Side-chain changes in a nanobody directed at a phage protein

The target was a phage protein, or possibly one domain of it: MRNAKEELLLALKNTNSEVKCIKIEFGYYGDKKVWVLPLGYTEEDIGDFLNNLDFEYDSGYGGQLLYGNVWFADGTWLERGEYDGAEWWEYKATPAIPEECRTINGEVDNTLRLN

The starting design was a nanobody (VHH) of 126 residues: QVQLVESGGGLVQPGGSLRLSCAASGFSVSTNLAYDMGWFRQAPGQGLEAVAAIDGLLGDTYYADSVKGRFTISRDNSKNTLYLQMNSLRAEDTAVYYCAARDLLKSRGRGGFNYWGQGTLVTVSS

Predicted starting complex, target first:
Amino acid sequence: MRNAKEELLLALKNTNSEVKCIKIEFGYYGDKKVWVLPLGYTEEDIGDFLNNLDFEYDSGYGGQLLYGNVWFADGTWLERGEYDGAEWWEYKATPAIPEECRTINGEVDNTLRLN
Amino acid sequence: QVQLVESGGGLVQPGGSLRLSCAASGFSVSTNLAYDMGWFRQAPGQGLEAVAAIDGLLGDTYYADSVKGRFTISRDNSKNTLYLQMNSLRAEDTAVYYCAARDLLKSRGRGGFNYWGQGTLVTVSS
């Protein structure tokens, strides 16, 4: 069993950017609860949002129950990972384009784009 | 509205003890784990120095090297109060002490802390 609020807060401790907004869904397909921390949220909004997440759920058995995203101001995000009945928060960023993708004949070419 | 109010400062002789308190409001019981809290100080003519901090979720503590073994940070979540027990005080501990809090969602400021008290003066002098 896992507390949804504590799980989210633990995931946030490993991040370096301000939370922009959050959307979370809990439950199965046709019977879901939805909570949102909107853009421009206040401290009261944070309190209400986290209070709604103060519940236990089974993160290790059965189908995935917790869905959603955390969007950060720097353009990175958290999303839910799932494997074989287990679920967790995953940190995501657009991968950097490696230098090997930018060179032509051994020279860096910043004008290389596909049209 | 998060508000922080320090108390417990004053004049004390070297080797003495003081306990600082910080009353926090604007935290609910269900959200207090989202707030890390800490103590900072500013001596006359000096910059702001982190003294001690305590993690809201895990309760892990941090201490500046200059205060390890002498100062103890603690937190009573039922009262939303942060404490700093200062023992074996030295003249160099003289400073204005500030309570600070960090909301893990919005904390982008000096050291990640964005809520600050007005400070309480501690003077260590013979």
């Amino acid at each position: 069993m896992r507390n949804a609020k504590e799980e989210l807060l633990l995931a946030l401790k490993n991040t370096n950017s301000e939370v922009k907004c959050i959307k979370i869904e809990f439950g199965y397909y046709g019977d879901k609860k939805v909570w949102v921390l909107p853009l421009g949220y206040t401290e009261e909004d944070i309190g209400d949002f986290l209070n709604n997440l103060d519940f236990e759920y089974d993160s290790g058995y059965g189908g995935q129950l917790l869905y959603g995203n955390v969007w950060f101001a720097d353009g990175t995000w958290l999303e839910r990972g799932e494997y074989d009945g287990a679920e967790w928060w995953e940190y995501k960023a657009t991968p950097a384009i490696p230098e090997e993708c930018r060179t032509i004949n051994g020279e860096v070419d910043n004008t290389l784009r596909l049209n | 509205q998060v508000q922080l109010v320090e108390s417990g400062g004053g004049l004390v002789q070297p080797g003495g003890s003081l306990r600082l308190s910080c009353a926090a409001s604007g935290f609910s019981v269900s959200t207090n784990l989202a707030y890390d809290m800490g103590w900072f100080r500013q001596a006359p003519g000096q910059g702001l120095e982190a003294v001690a901090a305590i993690d809201g979720l895990l309760g892990d503590t941090y201490y500046a090297d200059s205060v390890k073994g002498r100062f103890t940070i603690s937190r009573d979540n039922s009262k939303n109060t942060l404490y700093l027990q200062m023992n074996s005080l030295r003249a160099e501990d003289t400073a204005v002490y500030y309570c600070a809090a960090r909301d893990l969602l919005k904390s982008r400021g000096r050291g990640g802390f964005n809520y600050w008290g007005q400070g309480t003066l501690v003077t260590v002098s013979s």

The target site combined helical residues, including E6, L9, L10, L12, K13, E43, I46 and L50, with strand residues I22 and L37, loop residue Y41 and a loop running from T15 to V19. Numbering is sequential along each chain and follows no antibody scheme.

All structures and binding outcomes were predicted by a model, and none was measured. Each mutant was made from, and compared with, the best design so far, called the working design.

Mutant 1. Introduced together into CDR1, Y35W and D36F produced a predicted loss in binding. Y35 had hydrogen-bonded to target E43, and D36 had formed a salt bridge with target K13. The mutant could not be placed reliably on the target. Phenylalanine cannot form a salt bridge, but either change could have caused the loss, and neither was kept.

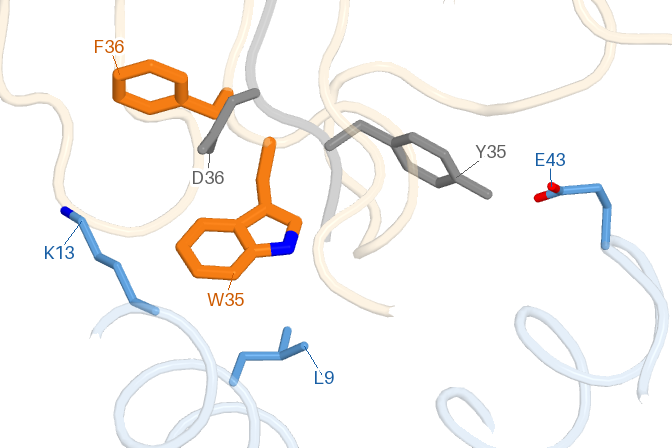
Y35W and D36F beside target L9, K13 and E43, with old side chains gray, new ones orange and target residues blue. Each close-up shows one of several predicted models, with close polar atoms joined by dashes; only those that persist from model to model count as bonds in the text.

Mutant 2. By the model's reckoning, L105F in CDR3 gave a stronger binder. Leucine had packed against target L12, V19 and I46. Phenylalanine retained these contacts and the backbone hydrogen bonds to target V19 and Y41, while also reaching L9, L37 and L50. The larger ring probably filled this hydrophobic pocket more completely. This mutant became the working design.

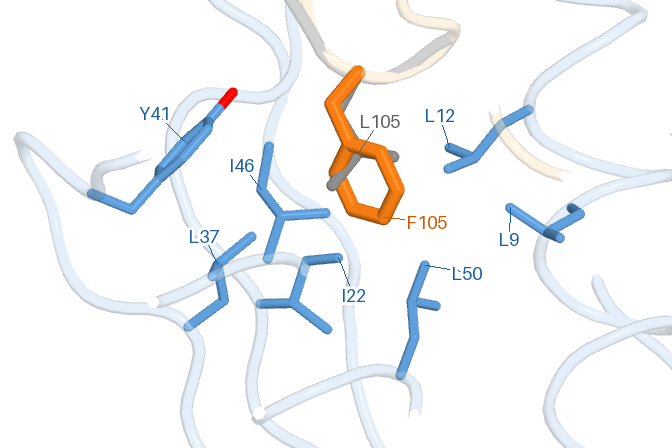
L105F among target L9, L12, I22, L37, Y41, I46 and L50.

Mutant 3. The CDR1 change D36Q was expected to make binding weaker. The salt bridge to target K13 gave way to a glancing contact, and binder S30 lost its hydrogen bonds to target K5 and N51. A neutral amide was apparently a poor substitute for a negative charge beside the lysine, and D36 was retained.

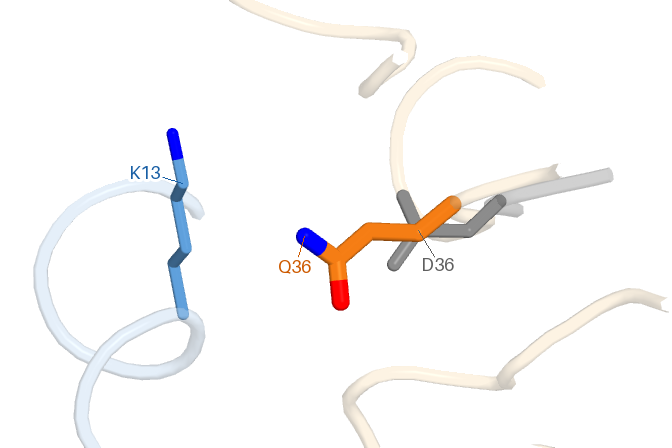
D36Q beside target K13.

Mutant 4. Together, L57I and L58F in CDR2 strengthened the modelled interface. I57 lay against target E6, L9 and L10, as leucine had, whereas F58 rested on target L10, which L58 had only grazed. Fuller coverage of that leucine may explain the gain, although the changes were not tested separately. Both were carried forward.

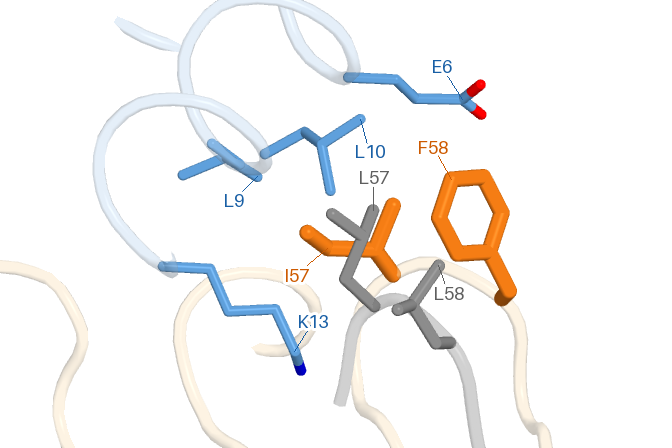
L57I and L58F with target E6, L9, L10 and K13.

Mutant 5. For I57V, predicted binding was about the same as for the working design. Valine still reached target E6, L9 and L10, suggesting that a smaller branched side chain sufficed. Binder R102 and S107 gained hydrogen bonds to the target backbone without evident benefit. I57 stayed.

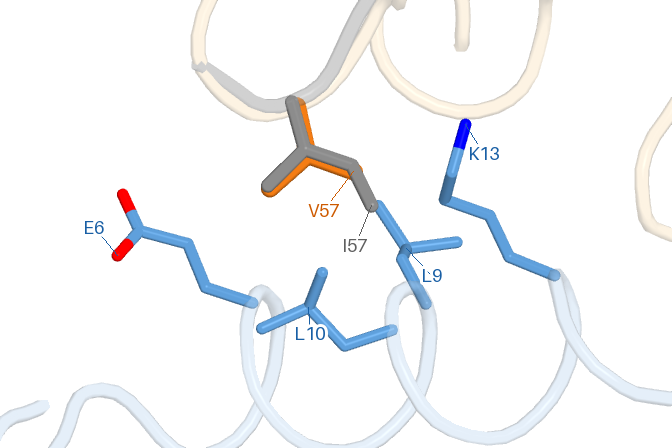
I57V with target E6, L9, L10 and K13.

Mutant 6. Introducing F105R produced a large loss in predicted binding. Phenylalanine had sat among target L12, V19, L37, I46 and L50, and the model found no dependable arrangement for the arginine mutant. The likely reason was the cost of burying a charge among nonpolar side chains. F105 was retained.

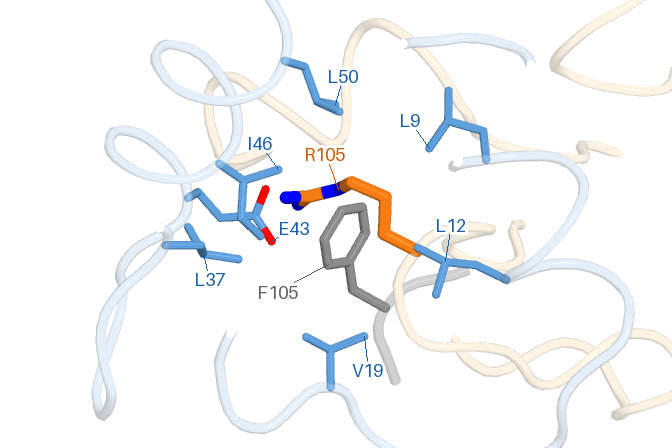
F105R laid onto the working design's pose, with target L9, L12, V19, L37, E43, I46 and L50.

Mutant 7. The model judged the combination of D55E and F105S a far weaker binder. D55 in CDR2 had formed a salt bridge with target K13, while F105 had occupied the hydrophobic pocket. The new contacts were too uncertain to describe. Serine would probably leave the pocket largely empty, but the effect of the longer acid at 55 could not be separated. Both changes were discarded.

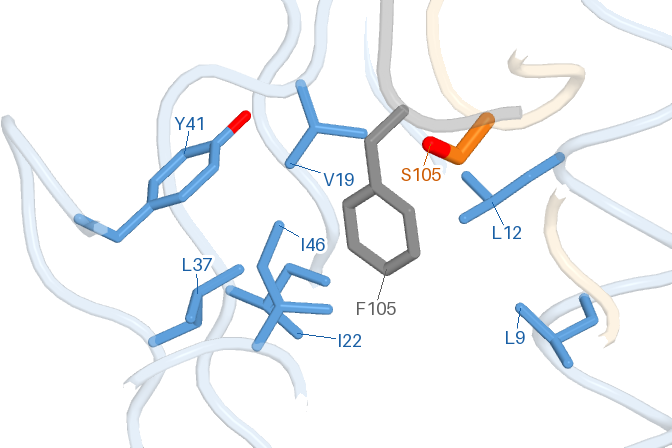
F105S laid onto the working design's pose, with target L9, L12, V19, I22, L37, Y41 and I46.

Mutant 8. With F27N in CDR1 and K106R in CDR3, the nanobody was expected to bind much more weakly. F27 had brushed target E43, and N27 made no consistent contact. K106 had formed a salt bridge with target E18, whereas R106 merely skimmed E18, Y41, T42, E43 and I46. Binder I57 also lost contact with target E6. Conserving the charge thus failed to conserve the salt bridge, which may have contributed to the loss. Neither change was kept.

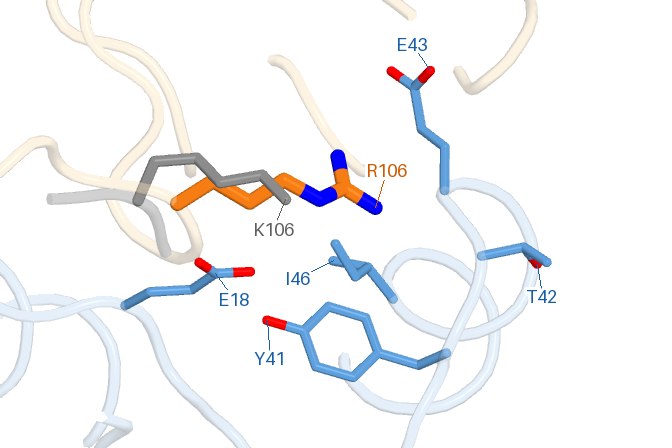
K106R near target E18, Y41, T42, E43 and I46.

Mutant 9. For S107P in CDR3, the prediction was improved binding. Serine had made only marginal contact with target N16, S17 and E18, but proline settled against this loop. Its ring probably supplied a packing surface and may also have stiffened CDR3. P107 entered the working design.

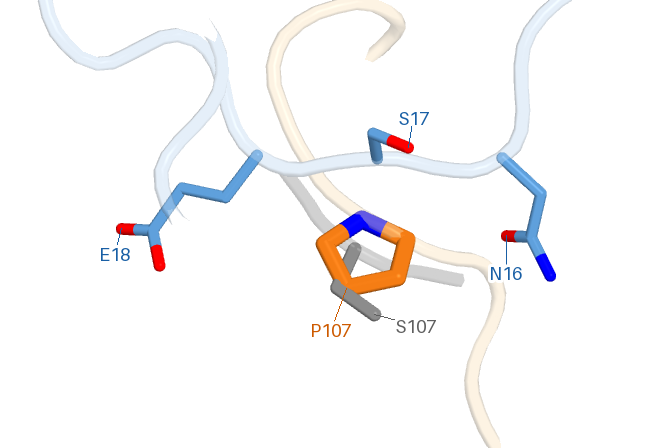
S107P beside target N16, S17 and E18.

Mutant 10. Placed in CDR1, A34Y produced a loss in computed binding. Alanine had scarcely reached target L9 and L50. Tyrosine packed against both, as well as I46, and hydrogen-bonded to target E43, while binder S30 lost contact with target G47. The mostly richer contacts did not explain the result. A34 stayed.

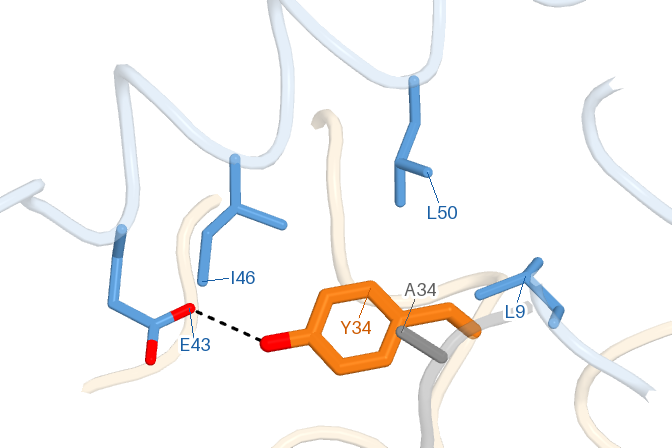
A34Y with target L9, E43, I46 and L50.

Mutant 11. In the model's estimate, P107Y gave a far weaker binder. Proline had lain along target N16, S17 and E18, but tyrosine held only N16, and the neighbouring binder residue K106 lost its salt bridge to target E18. The bulky replacement probably disturbed the fit between the two loops. Proline was retained.

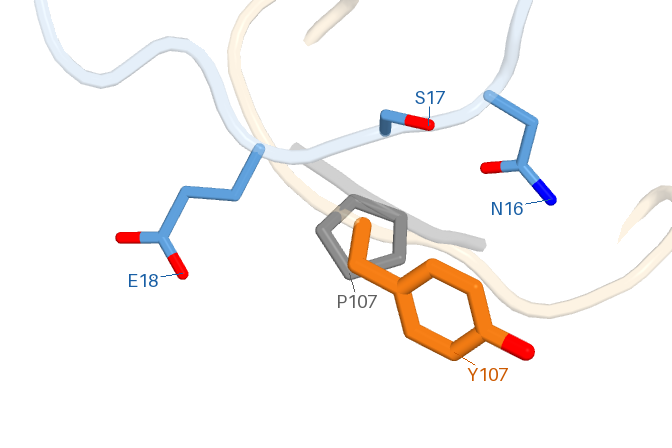
P107Y beside target N16, S17 and E18.

Mutant 12. The mutant carrying L33V in CDR1 and L104Y in CDR3 was expected to bind more tightly. V33 packed against target L9, which L33 had touched only lightly. Y104 kept the leucine's contacts with target L9 and K13 and added L12, while binder R102 gained a hydrogen bond to the backbone of target T15. Either change could have improved the fit along the helix, and both were carried forward.

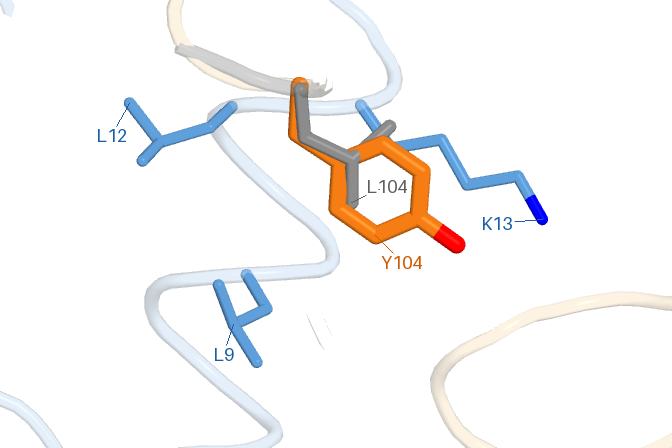
L104Y with target L9, L12 and K13.

Mutant 13. V33I left the modelled interface about as strong as before. Both side chains rested on target L9, so the extra carbon appeared to be accommodated without finding a new partner. The working design kept V33.

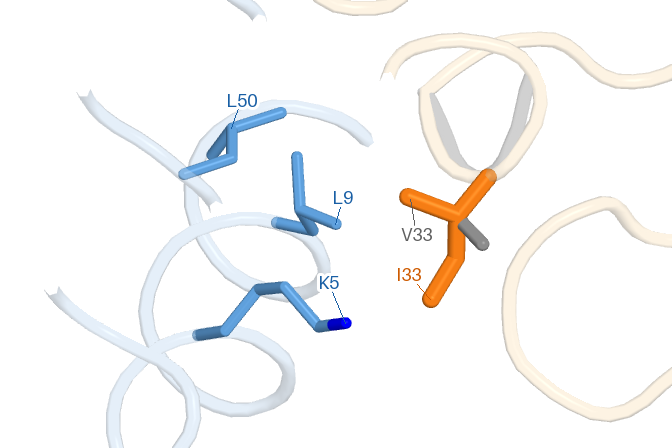
V33I near target K5, L9 and L50.

Mutant 14. For D55W with I57W, predicted binding was greatly weakened. W55 lay against target K13 in place of the salt bridge, and W57 met target K5, E6 and L9 but lost L10. The nanobody shifted: its D36 lost the salt bridge to target K13, although D60 gained one, and its D103 approached the like charge of target E43. The two large rings probably could not fit the earlier arrangement. Both were discarded.

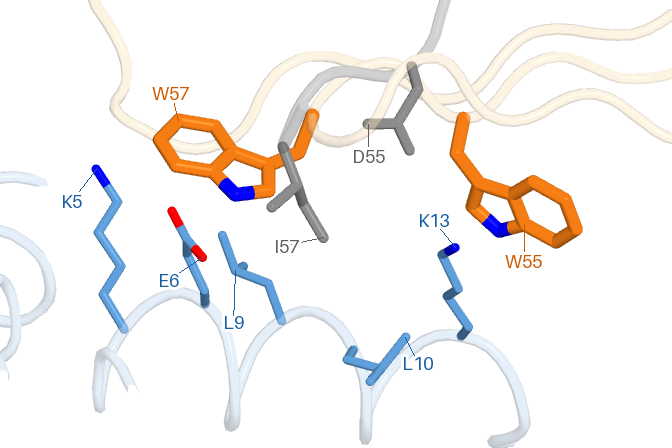
D55W and I57W with target K5, E6, L9, L10 and K13.

Mutant 15. Introduced together, S28Y and F105D produced a large predicted loss in binding. S28 in CDR1 had only grazed target E43, whereas F105 had packed against target L12, V19, L37 and I46. No reliable placement emerged for the mutant. An acid in the hydrophobic pocket was a plausible cause, though S28Y was never tested alone. The working design stood.

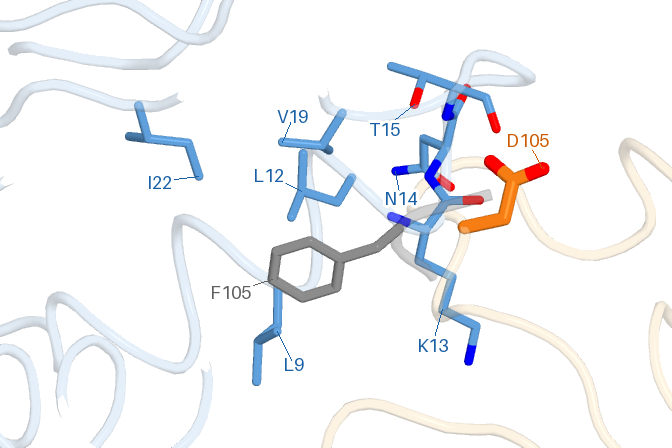
F105D laid onto the working design's pose, with target L9, L12, K13, N14, T15, V19 and I22.

Mutant 16. The model rated I57F a weaker binder than the working design. The ring kept target E6 and L9 but exchanged L10 for K5, as tryptophan had. This suggested that aliphatic side chains fitted this part of the helix better than aromatic ones. I57 was retained.

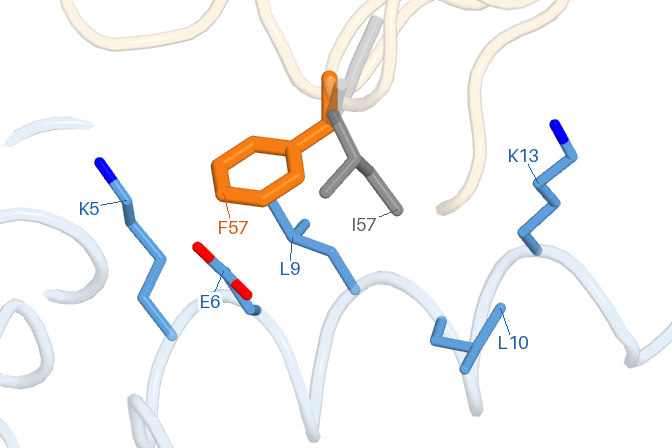
I57F with target K5, E6, L9, L10 and K13.

Mutant 17. With I57D and P107K, binding was expected to be far weaker. D57 gave up the packing against target E6, L9 and L10 for a salt bridge to K13, while binder D36 lost its own bridge to that lysine. Of the target loop that proline had covered, K107 only brushed E18. Lost packing at either position could have been responsible, and neither change was kept.

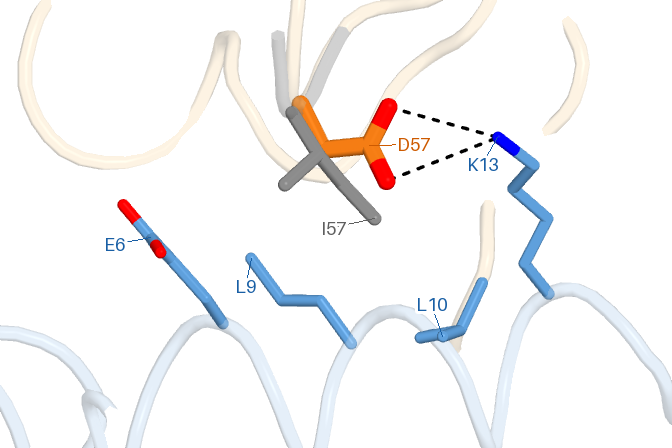
I57D with target E6, L9, L10 and K13.

The best design overall was mutant 12: QVQLVESGGGLVQPGGSLRLSCAASGFSVSTNVAYDMGWFRQAPGQGLEAVAAIDGIFGDTYYADSVKGRFTISRDNSKNTLYLQMNSLRAEDTAVYYCAARDYFKPRGRGGFNYWGQGTLVTVSS

It carried L33V, L57I, L58F, L104Y, L105F and S107P. Its interface was modelled with confidence, and its predicted binding was far better than that of the starting design.

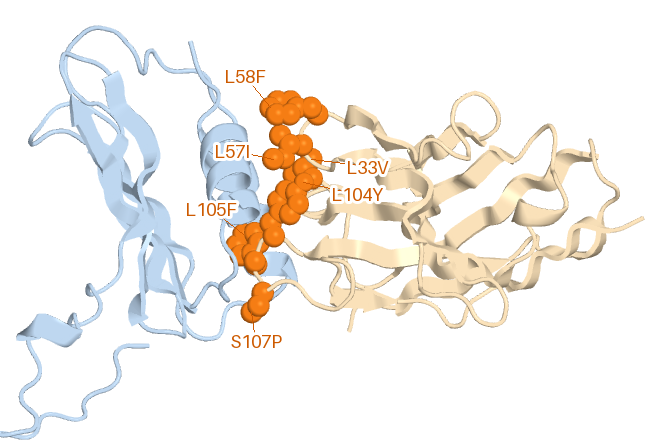
The final complex, with the target pale blue, the binder pale orange and side chains that differ from the start as orange spheres.

Overall, the predictions favored a binder that covered the target's hydrophobic surface and paired with the charges around it. The clearest preferences were in binder CDR3: phenylalanine at 105, in the pocket lined by target L12, V19, L37 and I46, and proline at 107, against target N16 to E18. Along the target helix bearing L9 and L10, the favored design placed small branched side chains at binder 33 and 57, where valine and isoleucine served about equally, and aromatic rings at 58 and 104, although those gains came from paired changes. It also kept binder D36 and D55 beside target K13, and binder K106 beside target E18.

The predictions argued against arginine at binder 105, a neutral residue at 36, phenylalanine at 57, and tyrosine at 34 or 107. Paired changes suggested, less directly, avoiding serine or aspartate at 105, tryptophan or aspartate at 57 and lysine at 107, and treating even charge-conserving changes at 55 and 106 with caution.